# Side-chain replacements in a nanobody against a CENP-V/GFA domain

The target is a CENP-V/GFA domain-containing protein.

Target sequence: MKKTHKGSCHCGRIRFEVDIDLEAGTSRCNCSYCSKLRYWGASVKPEDFRLMCEEAGIGDYQFGTMSGHHRFCTACGVTPYGHGYVEEIGGAFVSINVACLDGVDPAEFAALPIQYMDGLHNNWWNAPAETRHM

Starting nanobody, numbered sequentially along its chain: QVQLVESGGGVVQPGRSLRLSCAASGFTFRGSAMGWYRQAPGKQRELVASIFGADDETNYADSVKGRFTISRDNSKNTMYLQMNSLKPEDTAVYYCAKMDFFIFGTSFTYWGQGTQVTVSS

Backbone model:
């Protein structure tokens, strides 16, 4: 069931709300960027995401095809969300960093379904051999 | 392991209907990005319809808009493609697909084995 969650960076300057059903799936990837960030993502439509702070102090990192926007706090460095565009699903989407959600019980986090992706070997359709460090 | 098994293909006359089914397993079905692709002989595989999110937002290729309807039943882990007013141009192998994407704009697709749809008189 979709629920409204609040999320934030570490220092609290970036704040958002998101309407999301976390049981619908989350993901982790071992690609060169995600492995350094240990990003734990879940995606929603833009209408389900609301930034609850001013955009001043939000950095924007892009690389590769430059199609993704990784939004990070310029004060504390945490990346609470990003956004991108995939035409096959109707265009724009928002990815939230699940680790940045506030008030979620640790047992609930541990029970969430995670899809692991082997982006390091361009083998996105299969989990990598090792996932315990991700 | 992601598994996708299509069914419901066949040979039909122009103007008739078919309903394709895709039985899915090995992933969290509700909210996942899924779709139907097709590939006619000598052509590249193309997206026909997709469904995404907890609200089942749908998108269609222009060539099928108004004639085809994608849907899913989360209690049965099954996705459907209702194909009405079929034309000879719809003749193709139809593939069920599960799509994953990430904040980088990268997408990739798991494929089923495909089911043949032939529209001919």
């Amino acid at each position: 069931m979709k629920k409204t969650h609040k999320g934030s960076c570490h220092c609290g300057r970036i704040r958002f709300e998101v309407d999301i059903d976390l049981e619908a799936g989350t993901s982790r990837c071992n690609c060169s960027y995600c492995s350094k960030l240990r990003y734990w993502g879940a995606s929603v439509k833009p209408e389900d995401f609301r930034l609850m702070c001013e955009e001043a102090g939000i950095g924007d990192y892009q690389f590769g095809t430059m199609s993704g926007h990784h939004r990070f706090c310029t004060a504390c460095g945490v990346t609470p969300y990003g956004h991108g565009y995939v035409e096959e699903i109707g265009g724009a989407f928002v990815s939230i960093n699940v680790a940045c959600l506030d008030g979620v019980d640790p047992a609930e986090f541990a029970a969430l379904p995670i899809q692991y992706m082997d982006g390091l070997h361009n083998n996105w359709w299969n989990a990598p051999a090792e996932t315990r460090h991700m | 392991q992601v598994q996708l098994v299509e069914s419901g293909g066949g040979v039909v006359q122009p103007g008739r209907s078919l309903r394709l089914s895709c039985a899915a397993s090995g992933f969290t079905f509700r909210g996942s990005a899924m779709g139907w692709y097709r590939q006619a002989p000598g052509k590249q595989r193309e997206l026909v319809a997709s469904i995404f999110g907890a609200d089942d937002e749908t998108n269609y290729a222009d060539s099928v808009k108004g004639r085809f309807t994608i849907s899913r039943d989360n209690s049965k882990n099954t996705m459907y493609l209702q194909m009405n007013s079929l034309k000879p141009e719809d003749t193709a192998v139809y593939y069920c697909a599960k799509m994953d994407f990430f904040i980088f704009g990268t997408s990739f697709t798991y494929w089923g084995q495909g089911t043949q749809v032939t529209v001919s008189s």

All structures and outcomes here come from computation, not from laboratory measurement.

1. What happens when R30G removes the binder's CDR1 salt bridge to target D21? The modelled interface deteriorates, and the starting design stays. The mutant cannot be placed reliably on the target, but losing a charge pair and loosening the loop with glycine are plausible causes.

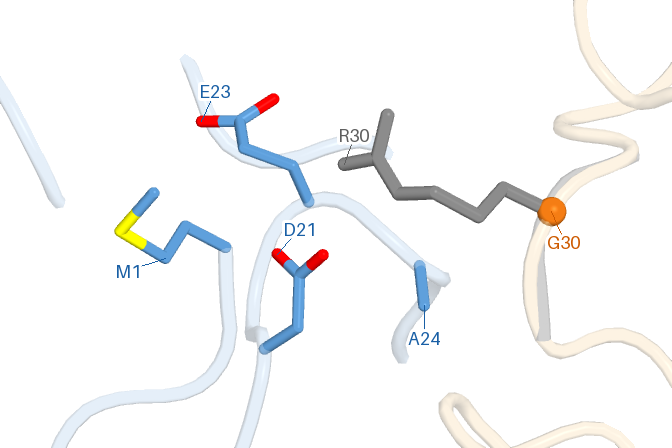
R30G is laid onto the earlier pose near target D21, E23 and A24, with the old side chain gray, the new residue orange and the target's residues blue. These views use one predicted model apiece and draw its polar contacts as dashes; only those that persist from model to model count as bonds in the text.

2. The binder's I103, in CDR3, rests against target Y39, H70 and S95, so what does the isomeric replacement I103L do? Predicted binding is stronger, making this the best design so far. Leucine keeps target H70 and S95 and trades Y39 for G82, H83 and F93. Branching farther from the backbone may suit this version of the loop, although contacts elsewhere also shift.

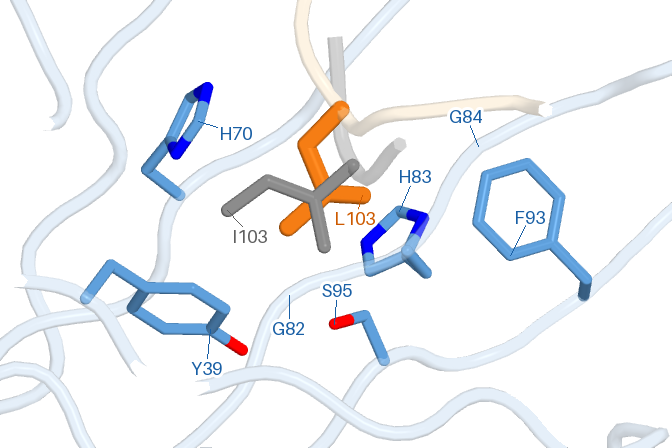
I103L is shown among target Y39, H70, G82, H83, F93 and S95.

3. How do N59S, D100S and F102W fare together? The binder's N59 touches target G90, its D100 hydrogen-bonds to Q115 and touches M117, and its F102 meets C29, C34 and M117. The combination is predicted to be highly deleterious and is dropped. With no dependable pose, the effect of shorter polar side chains cannot be separated from that of a bulkier ring.

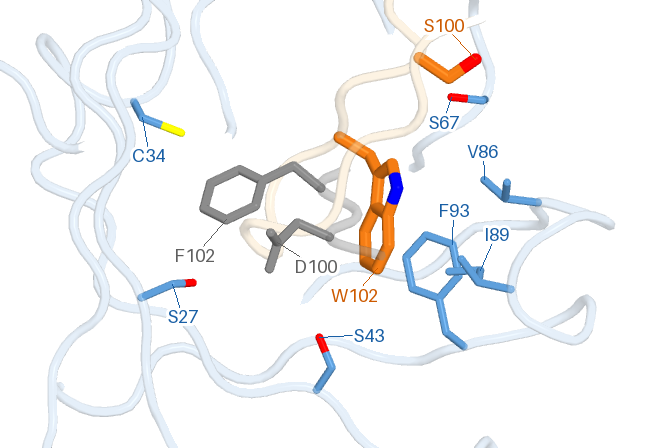
F102W and D100S are shown with target C34, S43, V86, I89 and F93.

4. What does L103R do where the binder's leucine lies among target H70, G82, H83, F93 and S95? Predicted binding is much weaker, so leucine stays. The mutant's placement is uncertain, but a long, charged side chain is probably costly to bury in a site that accepts aliphatic ones.

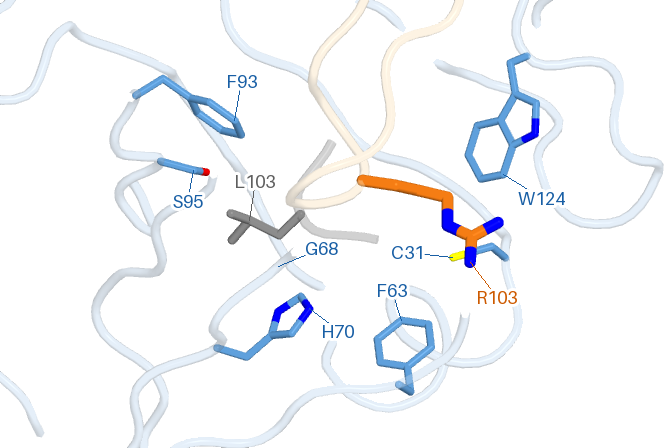
L103R is shown with target F63, G68, H70, F93 and S95.

5. With the binder's E57 against target K45 and near E47, and its F104 against C31, F63 and W124 with a backbone hydrogen bond to T65, what follows from E57D plus F104Q? The modelled interface improves, and both are carried forward. Q104 retains target C31 and F63, while the binder's R30 and A54 gain contacts with target E23 and K2, respectively. D57 sits near the target's acidic E47 and D48, so charge relief is no obvious explanation.

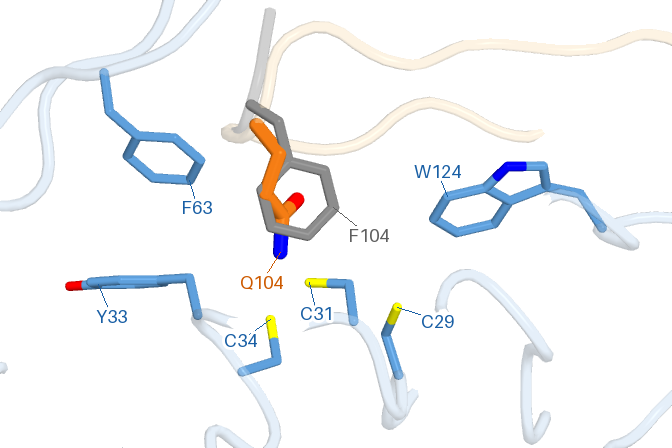
F104Q is shown beside target C31, Y33, F63 and W124.

6. What comes of combining S50R, N59Q and G105A? In the binder's CDR2, S50 hydrogen-bonds to the backbone of target E88 and N59 touches target I89 and G90, while its CDR3 residue G105 grazes target T65 and S67. The set is predicted to be very harmful and is discarded. No trustworthy pose emerges; all three residues grow, so crowding is one possibility.

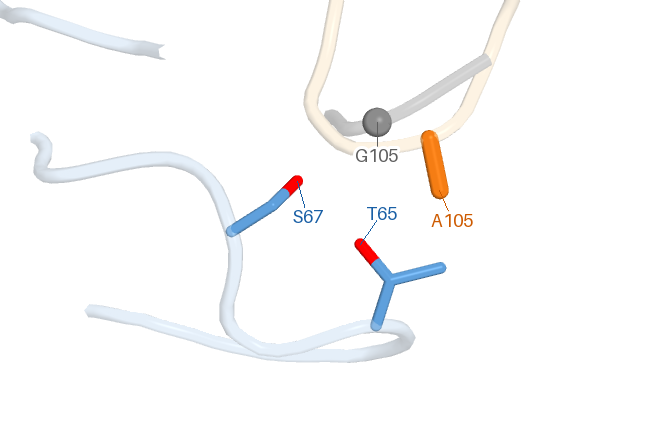
G105A is laid onto the earlier pose beside target T65 and S67.

7. How does CDR3 respond to F102L, L103I and F108R? The binder's F102 touches target M117 and W124, its L103 occupies the site around H70, and its F108 lies against W124 and W125. The trio is predicted to be beneficial and becomes the best design so far. L102 and R108 keep their predecessors' partners, I103 meets target G68, H69, H70, G82 and S95, and the binder's S107 reaches target W124. Since leucine ranks above isoleucine in mutant 2, either the preference depends on neighbouring residues or the other replacements outweigh it.

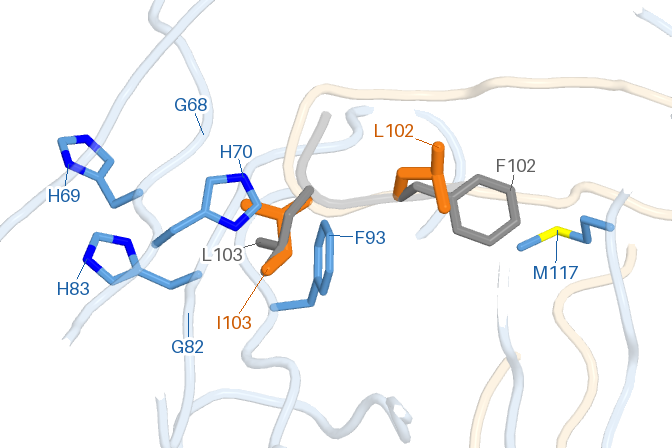
L103I and F102L are shown with target G68, H69, H70, G82 and M117.

8. The binder's M99 touches target E88, its F101 meets S43, V86, I89 and F93, and its R108 meets W124 and W125, so what do M99I, F101L and R108E bring? Predicted binding is stronger, and all three are kept. Each new side chain touches less of the target, though L101 holds on to V86, I89 and F93. The benefit may arise elsewhere: the binder's V2 reaches target W125, its T28 reaches G25, and its N59 hydrogen-bonds to the backbone of E88.

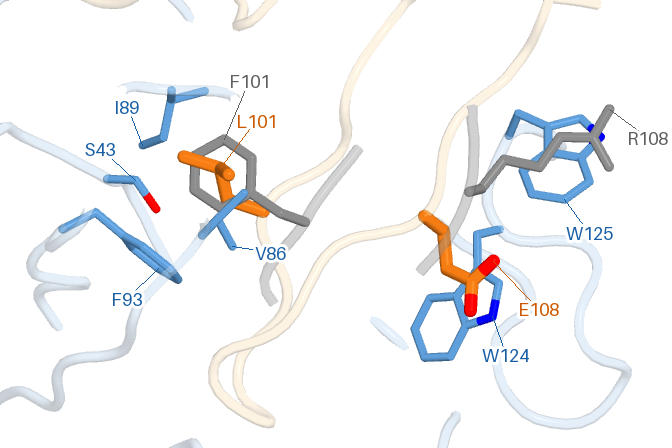
F101L and R108E are shown with target V86, I89, F93, W124 and W125.

9. What if A54Y and G105Y add rings where the binder's A54 touches target K2 and its G105 shares a backbone hydrogen bond with target Y85? The modelled interface deteriorates sharply, and neither is kept. Y54 lies against target M1, D21 and A24, while the binder's R30 loses its salt bridge and its T28 loses target A24 and G25. Y105 gives up the backbone bond and only brushes target S67. The added bulk appears to displace existing interactions.

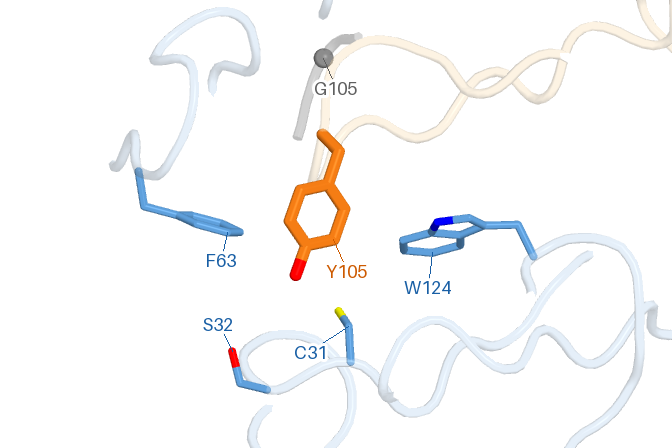
G105Y is shown near target C31, S32, F63 and W124, with the old binder laid onto the new pose.

10. What is the effect of A33S, D55S and N59D? The binder's A33 grazes target I89, its D55 forms a salt bridge with K2 near D48, and its N59 bonds to the E88 backbone while touching I89 and G90. The mutant is predicted to be deleterious and is set aside. S33 changes little, S55 has no lasting partner, and D59 retains only target G90. The two lost polar links are a likely cause.

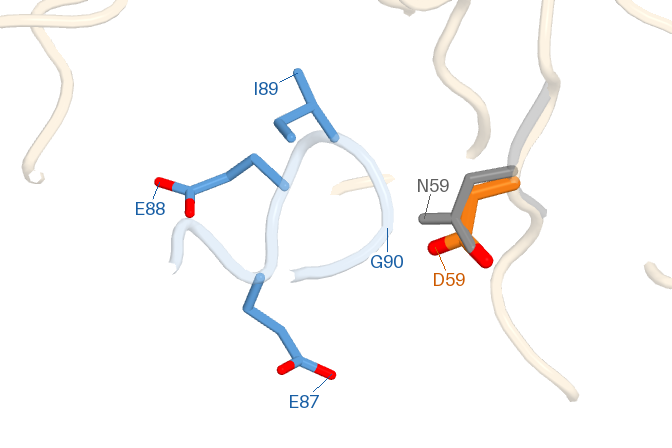
N59D is shown beside target E87, E88, I89 and G90.

11. The binder's D100 hydrogen-bonds to target Q115 and touches M117, so how does the nonpolar replacement D100F fare? The modelled interface improves, giving a new best design so far. F100 lies against target M117, W124 and W125. Covering this hydrophobic patch apparently outweighs the loss of the hydrogen bonds from the binder's D100 and K98 to target Q115.

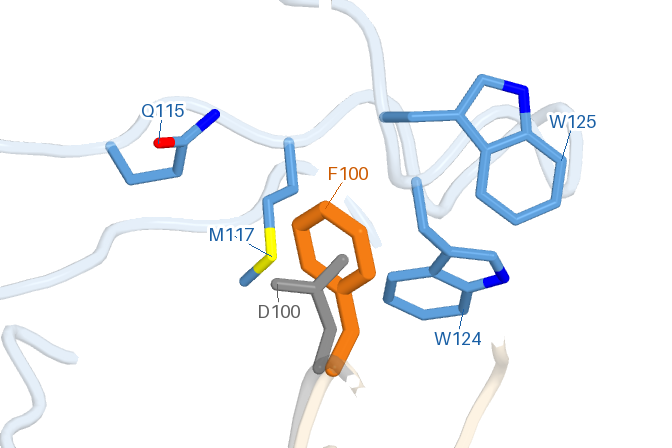
D100F is shown with target Q115, M117, W124 and W125.

12. What do I99N, L101F and I103V do together? The binder's I99 skims target E88 and I89, its L101 meets V86, I89 and F93, and its I103 contacts Y33, C34, Y39 and H70, with a backbone hydrogen bond to the last. Predicted binding is far weaker, and the best design so far stands. No reliable pose is available to explain why. Phenylalanine at 101 is accommodated in earlier designs, so it cannot simply be assumed to clash.

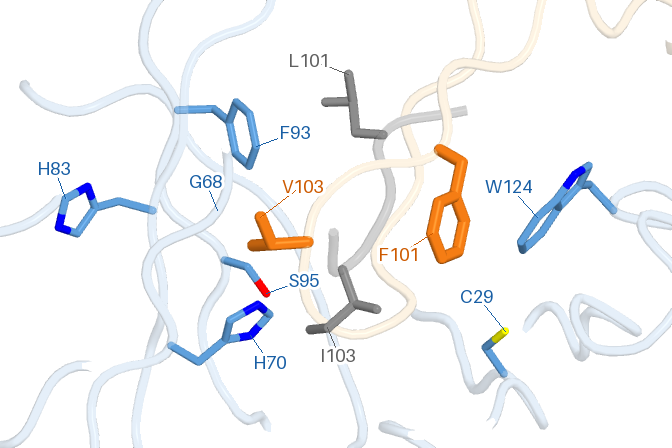
I103V and L101F are shown with target G68, H70, H83, F93 and S95.

13. How does L102D fare where the binder's leucine leans on target W124? It is predicted to be harmful, so leucine remains. D102 still touches the tryptophan, and the binder's Q104 and T106 even gain contacts with target T65. The likely cost is stripping water from a carboxylate beside a largely nonpolar ring.

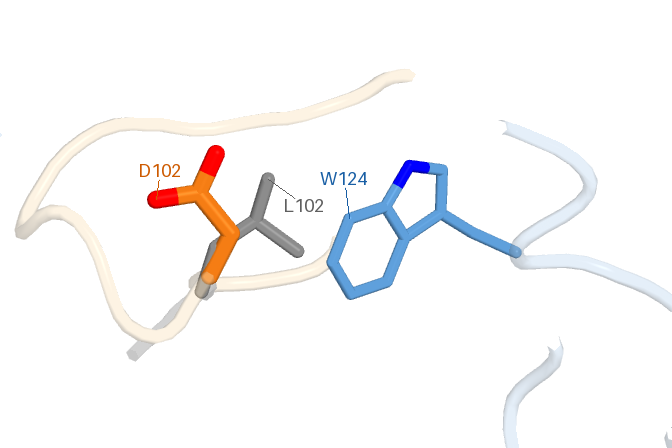
L102D is shown next to target W124.

14. With the binder's F52 spanning target S43, V44, K45 and I89, and its F100 on M117, W124 and W125, what results from F52N plus F100L? The modelled interface deteriorates greatly, and both phenylalanines stay. L100 keeps the same partners, whereas N52 exchanges its packing for a hydrogen bond to the backbone of target I89. This points toward the lost CDR2 ring, though neither replacement is tested alone.

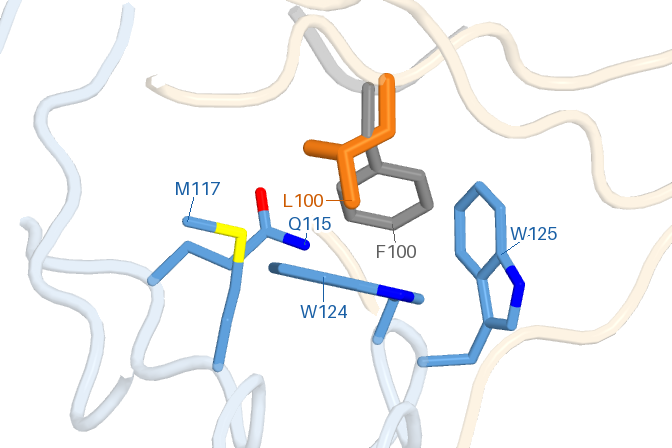
F100L is shown with target Q115, M117, W124 and W125.

15. What about F52W at that same site, paired with Q104H, where the binder's glutamine touches target F63 and shares a backbone hydrogen bond with G68? The pair is predicted to be neutral and is not adopted. Both positions keep their contacts, W52 adding target F93 and H104 adding target C31 and W124. These gains may be offset by the binder's N59 losing its hold on target E88 and G90.

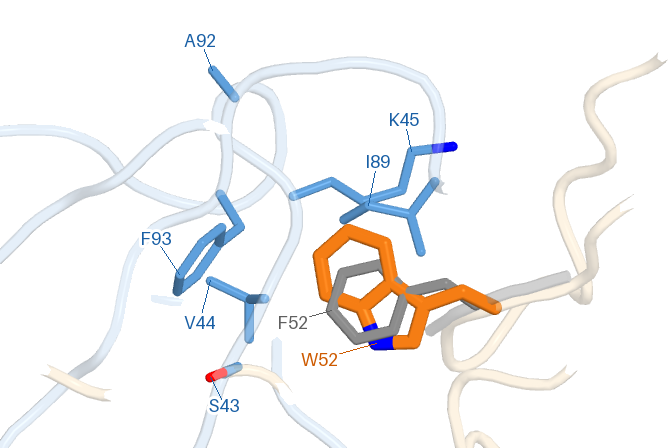
F52W is shown among target S43, V44, K45, I89 and F93.

16. The binder's F27, in CDR1, scarcely reaches target Q115, and its L102 rests on W124, so what do F27L and L102Y do? Predicted binding is much weaker, and the pair is dropped. L27 remains peripheral, Y102 adds target C31, and the binder's I103 loses target C34. Tyrosine may disturb the loop's fit, but these small shifts do not explain so large a decline.

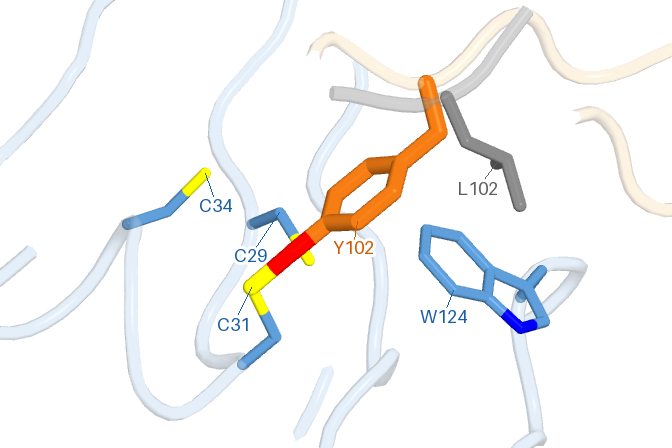
L102Y is shown with target C29, C31, C34 and W124.

17. What does F27K do alone, given that faint contact with target Q115? It is predicted to be harmless but no advance, so F27 stays. K27 only brushes target A24 and P113, while the binder's T28 trades target A24 for a hydrogen bond to Q115. A position on the rim can probably leave its charge in water.

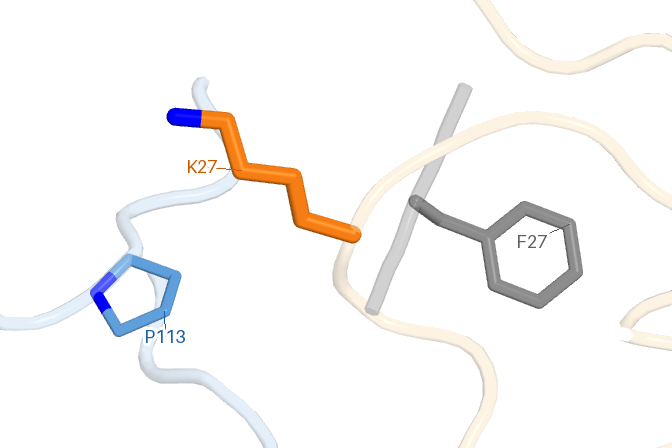
F27K is shown near target P113, with the old binder laid onto the new pose.

18. What follows from F52L, S107D and Y110R, given that the binder's F52 covers target S43 through K45 and I89, its S107 touches V86, and its Y110 touches W125? The set is predicted to be strongly deleterious and is not kept. L52 retains only target I89, D107 has no stable contact, and R110 still meets target W125. Reduced packing, along with the lost bond from the binder's N59 to target E88, probably outweighs a new bond to E88 from framework Y37.

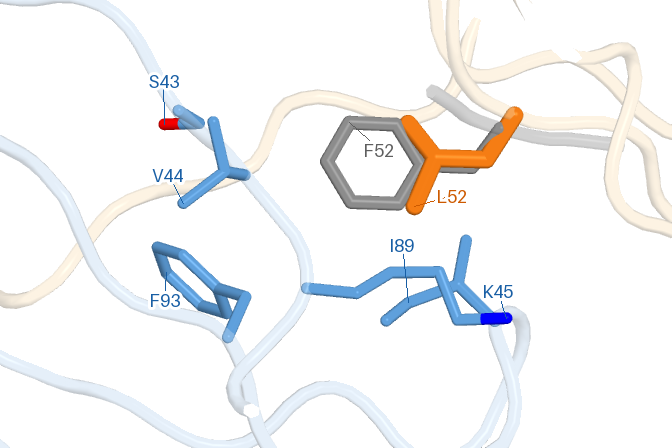
F52L is shown among target S43, V44, K45, I89 and F93.

Mutant 11 ranks highest in the series, with a confidently modelled interface and predicted binding far stronger than that of the starting design. It carries E57D, M99I, D100F, F101L, F102L, F104Q and F108E, with isoleucine again at 103.

Final sequence: QVQLVESGGGVVQPGRSLRLSCAASGFTFRGSAMGWYRQAPGKQRELVASIFGADDDTNYADSVKGRFTISRDNSKNTMYLQMNSLKPEDTAVYYCAKIFLLIQGTSETYWGQGTQVTVSS

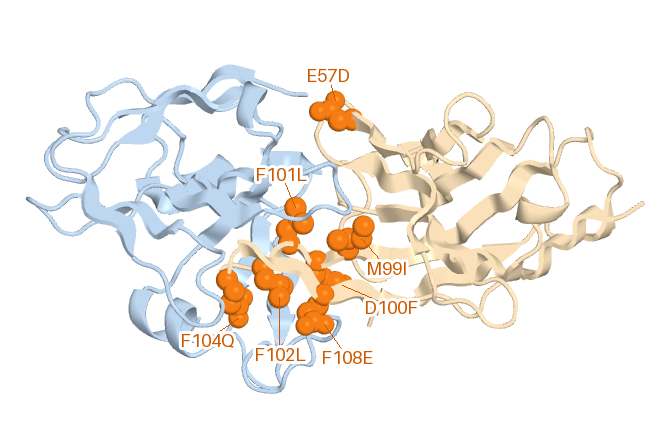
The whole final complex is shown with the target pale blue, the binder pale orange and the side chains that differ from the start as orange spheres.

Against this target, the predictions favor a hydrophobic stretch in the binder's CDR3. Phenylalanine at 100 covers target M117, W124 and W125, leucine at 101 meets target V86, I89 and F93, and leucine at 102 leans on target W124. Position 103 suits isoleucine or leucine beside target H70. The binder's Q104 and G105 add backbone hydrogen bonds to target G68 and Y85, and neither 104 nor 108 appears to need a ring.

Outside CDR3, the predictions favor an aromatic residue at binder position 52, across target S43 through K45 and I89. They also favor keeping the polar links: binder R30 to target D21, binder D55 to target K2, and binder S50 and N59 to the backbone of target E88. Of these positions, only R30 is tested alone.

The clearest things to avoid in the binder are aspartate at 102, arginine at 103 and glycine at 30. Combined replacements also argue, less directly, against smaller side chains at 52 and bulky ones at 50, 54 and 105.